Q: The target is the addiction module toxin RelE from Methanobrevibacter: MKKYKIQIIRKYKNYLDDLKKSNLSLQNQLCDKIKEIQKNPYKSKFKTIKNTDGCRRARSGDYRIIYFVERETIFITKIDLRKNIYKSNSNVKNFNNNIT

The starting binder is this nanobody: QVQLVESGGGMVQPGGSLRLSCAASGFTFRNRIMSWVRRAPGKGPEWVSYIVGIFDNILYADSVKGRFTISRDNAKNTLYLQMNSLKPEDTALYYCAKVNADRGGRDYWGQGTQVTVSS

Folding the sequences together gives this model.
């Protein structure tokens, strides 16, 4: 019944597009996880991140995908290695307190 | 208790600029998902931009990319939208929103500020 649209931040859309050339296996892996999120973004394995008003985390191998759902759209806001996922331009400390 | 008060709207010619502000109170402003949403006459709401505080990541609707810039000042609890190269199709009531993306969560909207772009 629900059909979610996907919106991906340009940086990460470009990253996924570049993977078609440099690492097709990883590209397929990450895109398959995004499709899984699209089918049901509220699965219990897609854990909420505390103090983010409903941001969620999905795991794909060593990678993490951060997203939130608003209305009928899933907004993919970060794709990165687990060790890097809680770094930001402005506040690594807050992310660490909310995830692990 | 959540309050969002938009300001900065007005009438401009095509190609002009406006800067919208949203004064926020009644919640911890830092690191929240905040949004600008617009409603053109006779149409439903259309999201314009999100700023996602956990990573300070920003999303724009395709119709405004390269022309609009969302930002916030956590010290002043204020969200901004810089609108450049305005077009008649940008005419709308612009709302500031505090987003709650939890399942069943409630978003809070301000009263809106009118932006009119006409020659």
């Amino acid at each position: 019944m629900k059909k979610y649209k996907i919106q991906i931040i340009r940086k990460y859309k470009n990253y996924l597009d570049d993977l078609k050339k440099s690492n097709l296996s990883l590209q397929n892996q990450l895109c398959d996880k995004i499709k899984e999120i699209q089918k049901n973004p509220y699965k219990s394995k897609f854990k909420t991140i505390k103090n983010t008003d409903g941001c969620r985390r999905a795991r794909s191998g060593d990678y993490r995908i951060i997203y939130f759902v608003e209305r009928e759209t899933i907004f993919i806001t970060k794709i990165d290695l687990r060790k890097n996922i809680y770094k930001s331009n402005s506040n690594v400390k807050n992310f660490n307190n909310n995830i692990t | 208790q959540v309050q969002l008060v938009e300001s900065g709207g007005g009438m401009v010619q095509p190609g002009g600029s406006l800067r919208l502000s949203c004064a926020a109170s009644g919640f911890t402003f830092r690191n929240r998902i905040m949004s600008w949403v617009r409603r053109a006459p006779g149409k439903g709401p259309e999201w314009v931009s999100y700023i996602v505080g956990i990573f300070d990541n920003i999303l724009y609707a395709d119709s405004v990319k390269g022309r609009f810039t969302i930002s916030r000042d956590n010290a002043k609890n204020t969200l901004y939208l810089q609108m450049n190269s305005l077009k008649p199709e940008d005419t709308a009531l612009y709302y500031c929103a505090k987003v709650n993306a939890d399942r069943g969560g409630r978003d809070y909207w301000g009263q809106g500020t009118q932006v009119t772009v006409s020659s």

Where do they meet?

A: The nanobody covers a patch of target strands bearing F68, E70, F75 and T77, along with nearby I9 and the loop around N51 to C55. Binder CDR2 lies mostly over the strands, while CDR1 and CDR3 reach target D53 in that loop. All structures and outcomes here come from computation, not measurement. Numbering runs sequentially along each chain, without an antibody scheme.

Q: Each mutant is built on the running best and compared with it. What does the binder mutation L59Y do in CDR2?

A: It is predicted to boost binding greatly, and it becomes the running best. Leucine rests against target I9 and F75. Tyrosine keeps both, reaches target Q7 and hydrogen bonds to the backbone of I76, so a ring with a polar tip seems well suited to this strand. The pose also shifts, bringing binder I33 against target D53 and breaking the salt bridge from binder K98 to that aspartate.

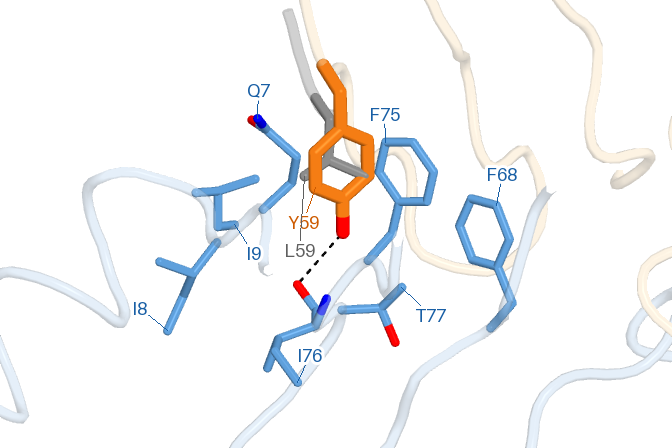
L59Y is shown with the old side chain in gray, the new in orange, and target residues including Q7, I9, F75 and I76 in blue. In every panel, a dashed line is a polar contact in that particular model; the text counts only contacts that most of the models share.

Q: What about V52I, also in CDR2?

A: The calculation strongly disfavors it. Valine touches target F68, and isoleucine adds T77, but the binder moves and its I33 loses hold of target D53. The extra methyl group may be more than this spot can fit without disturbing other contacts.

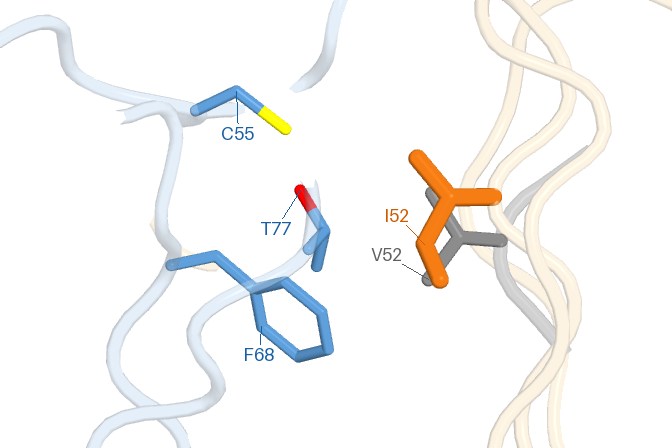
V52I is shown beside target C55, F68 and T77.

Q: How does V52F+Y59L fare?

A: This pair is computed to be very unfavorable. Phenylalanine extends beyond target F68 to I9 and T77, while leucine gives up target Q7 and the bond to I76, and the pose shifts. Losing the tyrosine could explain much of the drop, so the effect of V52F itself is unclear.

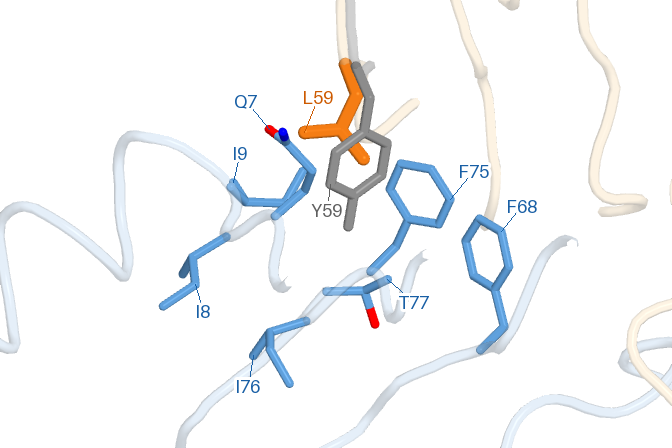
Y59L is shown with target Q7, I9, F75 and I76.

Q: And A101I, in CDR3?

A: It is predicted to weaken binding sharply. Isoleucine retains alanine's backbone hydrogen bond to target D53 and its contacts with G54 and F68, and also leans on D53. Binder V99 loses touch with target E70. Crowding is possible, but the contacts alone don't explain so large a loss.

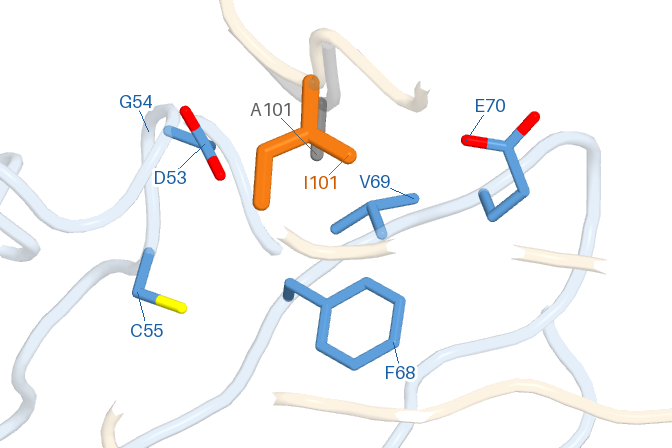
A101I is shown near target D53, G54, F68 and E70.

Q: What happens with I54L+Y59I in CDR2?

A: The mutant is predicted to be highly damaging. Binder I54 only grazes target N51 and T52, whereas leucine settles against I49 and T52. At binder position 59, isoleucine preserves hydrophobic contact with target I9 and F75 but has no hydroxyl to offer I76. The pose changes, and neither mutation can be blamed alone.

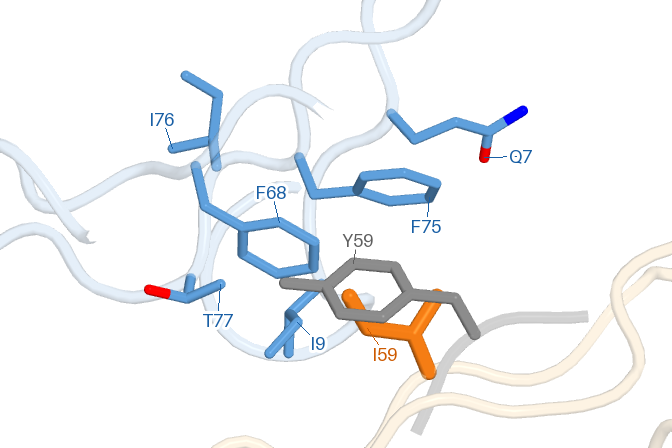
Y59I is shown among target I9, F68, F75 and I76.

Q: Threonine has a hydroxyl. How does Y59T compare?

A: It is predicted to diminish binding greatly. Of tyrosine's target partners, only F75 remains, and in the shifted pose binder Y50 loses a hydrogen bond to target E70. Threonine is probably too short to deliver its hydroxyl to the target backbone.

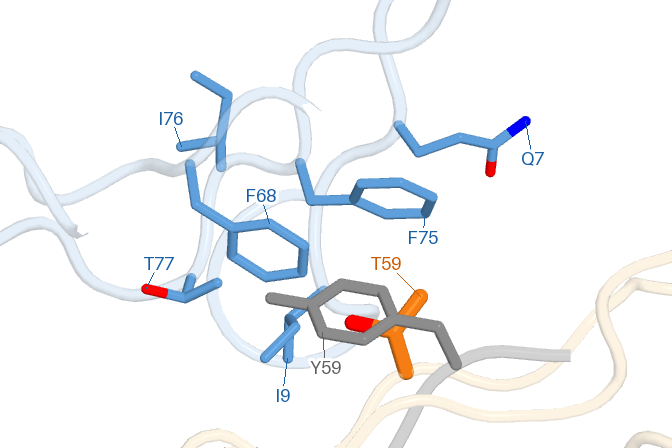
Y59T is shown with target Q7, I9, F75 and I76.

Q: What does R32N+Y50D do across CDR1 and CDR2?

A: It is heavily disfavored by the calculation. In the running best, binder R32 forms a salt bridge with target D53, and binder Y50 lies across target F68, E70 and F75. The mutant cannot be placed reliably, so its contacts are unknown. Removing a positive charge and replacing a ring with an acid plausibly both suit this site poorly.

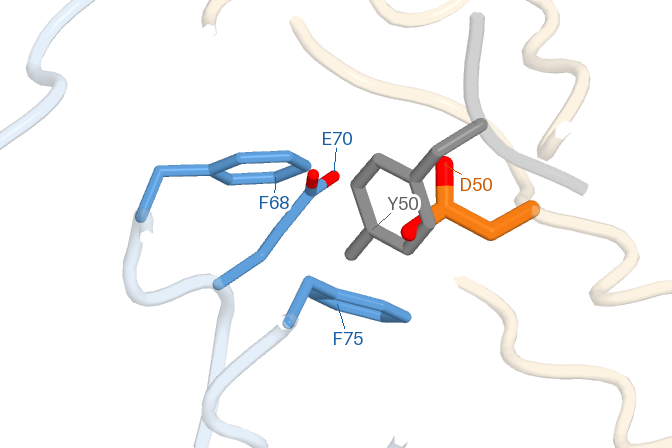
Y50D is shown beside target F68, E70 and F75.

Q: What about I54V?

A: That mutation is computed to be unfavorable. Valine sits against target T52, which isoleucine merely brushes, and binder F55 gains contact with target C55. These small changes offer no clear reason for the result.

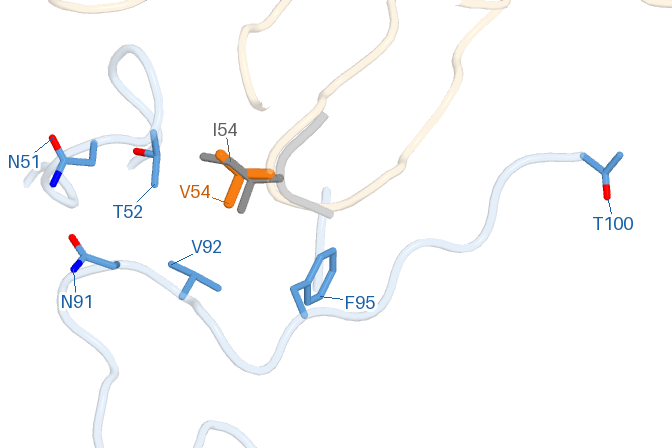
I54V is shown with target residues including N51 and T52.

Q: How does D107Q, in CDR3, come out?

A: It is predicted to be tolerated, with essentially no change, and is not carried forward. Aspartate sits near the similarly negative target E70, and glutamine replaces that pairing with a hydrogen bond. The chemistry looks attractive, but perhaps water already screens the repulsion.

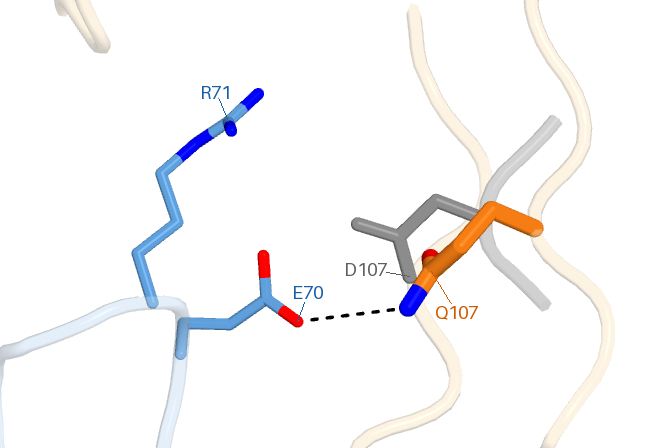
D107Q is shown next to target E70 and R71.

Q: And Y59S?

A: Serine is predicted to weaken binding substantially. It hydrogen bonds to target Q7 but abandons I9, F75 and the I76 backbone. The binder shifts, and its Y50 parts from target E70. A small polar contact apparently cannot replace the surface that the ring covers.

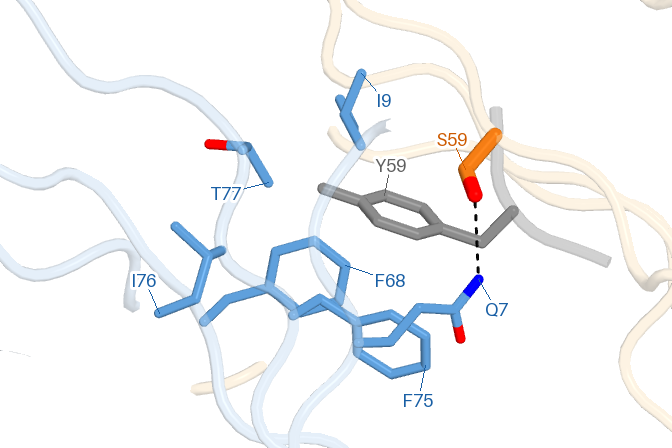
Y59S is shown among target Q7, I9, F75 and I76.

Q: What does N57A do in CDR2?

A: It is favored by the calculation and joins Y59 in the running best. Alanine gives up asparagine's hydrogen bond to the target T77 backbone but nestles against I9 and T77. Binder Y59 now bonds to that backbone, and binder F55 reaches target C55. The smaller residue may let its neighbors settle more closely.

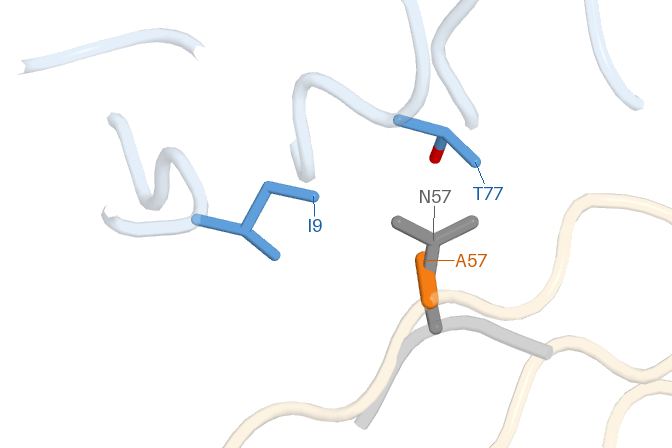
N57A is shown with target I9 and T77.

Q: How does Y50H fare on that background?

A: It is predicted to diminish binding. Histidine still meets target F68 and F75 but loses tyrosine's contact and hydrogen bond with E70. The shorter ring probably cannot span both the aromatic patch and the acid.

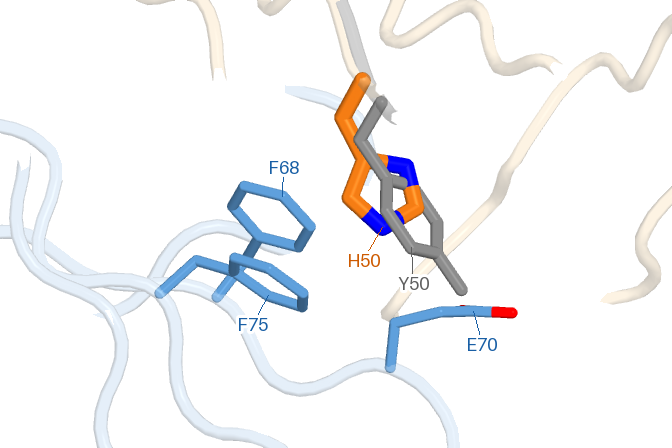
Y50H is shown beside target F68, E70 and F75.

Q: What about N31K+Y59N?

A: Together they are computed to be strongly unfavorable. Binder position 31, in CDR1, only skims target D53 with either side chain. Asparagine at 59 retains just target I9, losing the backbone bonds to I76 and T77 as the pose moves. Earlier mutants make the missing tyrosine the likelier cause, though N31K is not isolated.

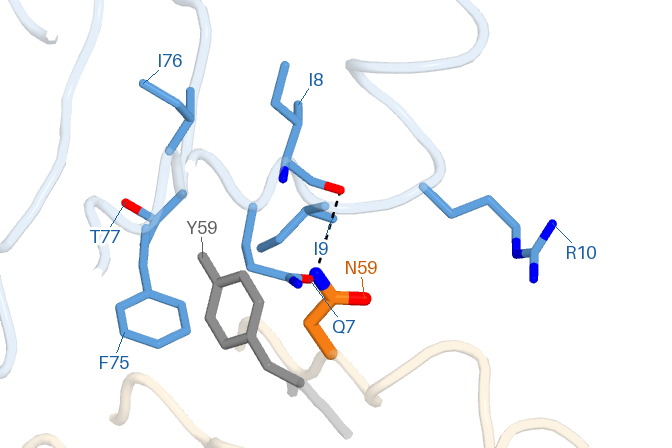
Y59N is shown with target I9, F75, I76 and T77.

Q: What happens with I33R+R103W, in CDR1 and CDR3?

A: The combination is predicted to be severely damaging. Arginine at 33 keeps isoleucine's target partners, D53 and F68, and adds a salt bridge to E70. However, binder Y50 loses its bond to that glutamate and its contact with target F68, which suggests competition. Tryptophan at 103 finds no stable partner, whereas the original arginine touches target Y42. Either mutation could contribute.

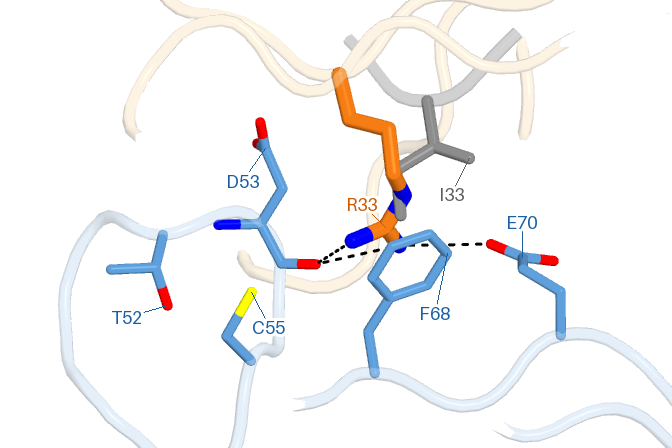
I33R is shown near target D53, F68 and E70.

Q: And I54R+D102Y, in CDR2 and CDR3?

A: This mutant is predicted to strengthen binding, and both mutations enter the running best. The old residues make only glancing contact with the target. Arginine now hydrogen bonds to the backbone of target N51 and lies along T52, while tyrosine covers target T48, D53 and G54. Removing an acid near target D53 may also help, but the credit belongs to the pair.

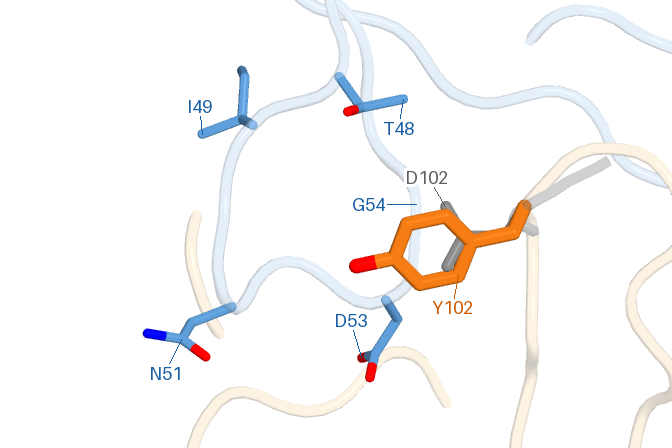
D102Y is shown with target T48, D53 and G54.

Q: How does R32Y, in CDR1, compare with that?

A: The calculation disfavors it by a wide margin. Tyrosine still touches target D53, but arginine's salt bridge to it and hydrogen bond to the N51 backbone disappear. Binder Y50 also loses its bond to target E70. Positive charge seems to matter more here than bulk.

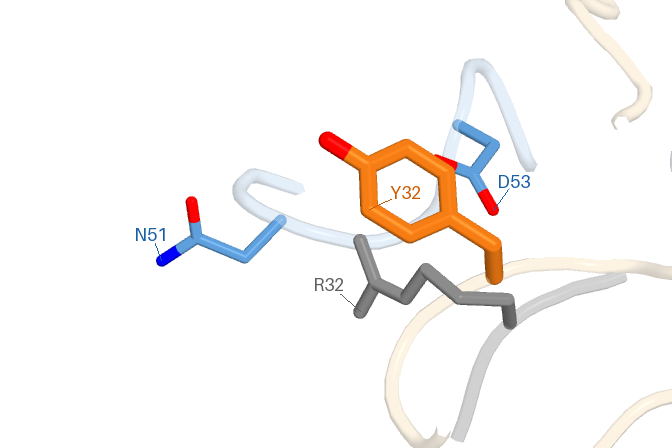
R32Y is shown beside target N51 and D53.

Q: What does F55Q+V99R do, in CDR2 and CDR3?

A: It is predicted to weaken binding greatly. Binder V99 simply touches target E70, whereas arginine forms a salt bridge there and bonds to the D53 and V69 backbones. Yet glutamine at 55 loses phenylalanine's hold on target T52, C55, I66 and T77, and binder R54 comes away from the target loop. The new polar contacts may not repay the lost packing, although the two effects cannot be separated.

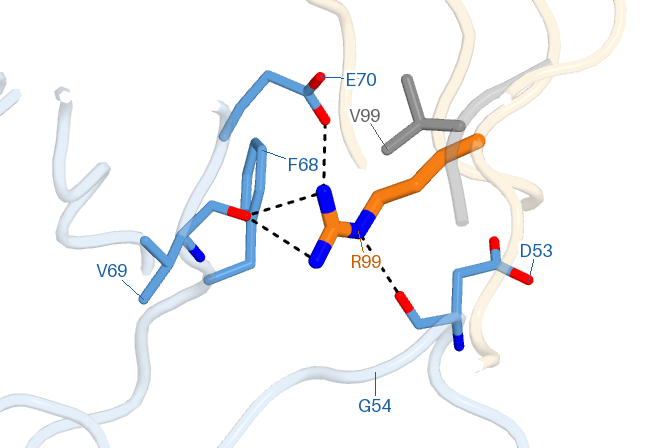
V99R is shown among target D53, F68, V69 and E70.

Q: What about Y59L alone on this background?

A: It is computed to be unfavorable. Leucine maintains contact with target Q7, I9 and F75 but loses I8, F68 and T77, along with the backbone hydrogen bonds. The preference for tyrosine thus persists with the other mutations in place.

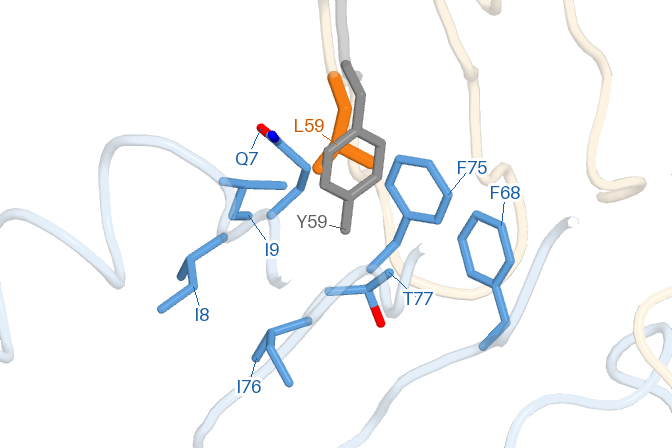
Y59L is shown with target Q7, I8, I9, F68, F75, I76 and T77.

Q: And A57N+Y102D?

A: Restoring these starting residues is predicted to diminish binding. Asparagine regains its bond to the target T77 backbone, but aspartate scarcely reaches target T48, D53 and G54, which tyrosine covers. Binder F55 also trades target T52 and C55 for K78. The result agrees with the earlier gains without apportioning the loss.

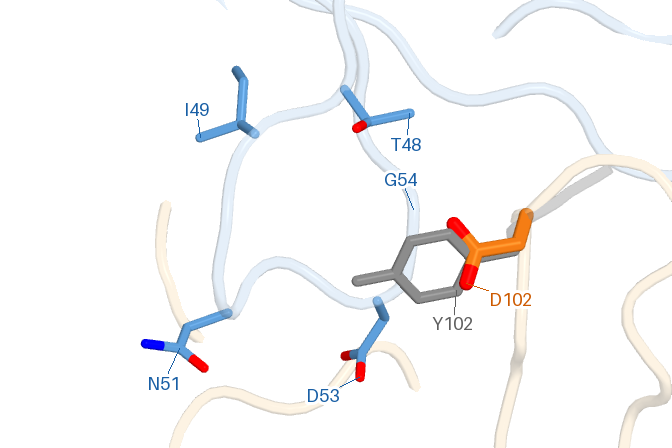
Y102D is shown near target T48, D53 and G54.

Q: Which design is best overall?

A: It is L59Y+N57A+I54R+D102Y, which is computed to be far more favorable than the start and has a confidently predicted interface. Its sequence is: QVQLVESGGGMVQPGGSLRLSCAASGFTFRNRIMSWVRRAPGKGPEWVSYIVGRFDAIYYADSVKGRFTISRDNAKNTLYLQMNSLKPEDTALYYCAKVNAYRGGRDYWGQGTQVTVSS

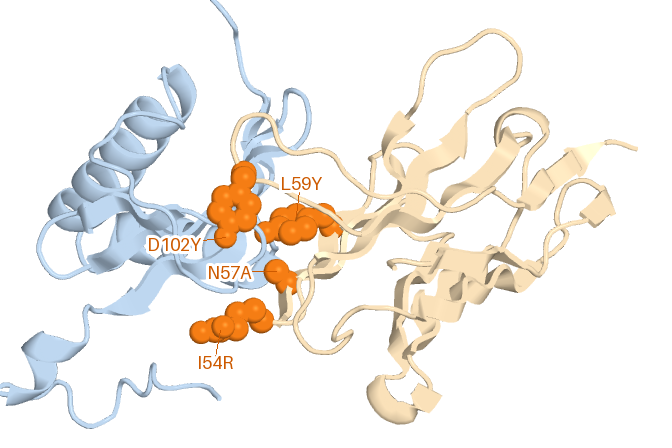
The whole final complex is shown with the target in pale blue, the binder in pale orange, and side chains that differ from the start as orange spheres.

Q: What does this target want from a binder?

A: Over the strands, the predictions favor aromatic side chains from CDR2. The clearest case is binder Y59, which covers target I9 and F75 while hydrogen bonding to the I76 and T77 backbone. Binder Y50 similarly combines ring contact with a bond to target E70, and binder F55 supplies a broad hydrophobic contact, though it is never changed alone. Around these rings, the calculation prefers compact residues: binder V52, A57 and A101.

At the target loop around D53, the predictions favor a positive binder R32, with I33 alongside it, and R54 and Y102 as a pair. They argue against shortening the tyrosines at binder positions 50 and 59, enlarging 52 or 101, or removing the charge at 32. Added bonds to target E70 bring no predicted gain in these mutants, so a new hydrogen bond or salt bridge should be weighed against the contacts lost around it.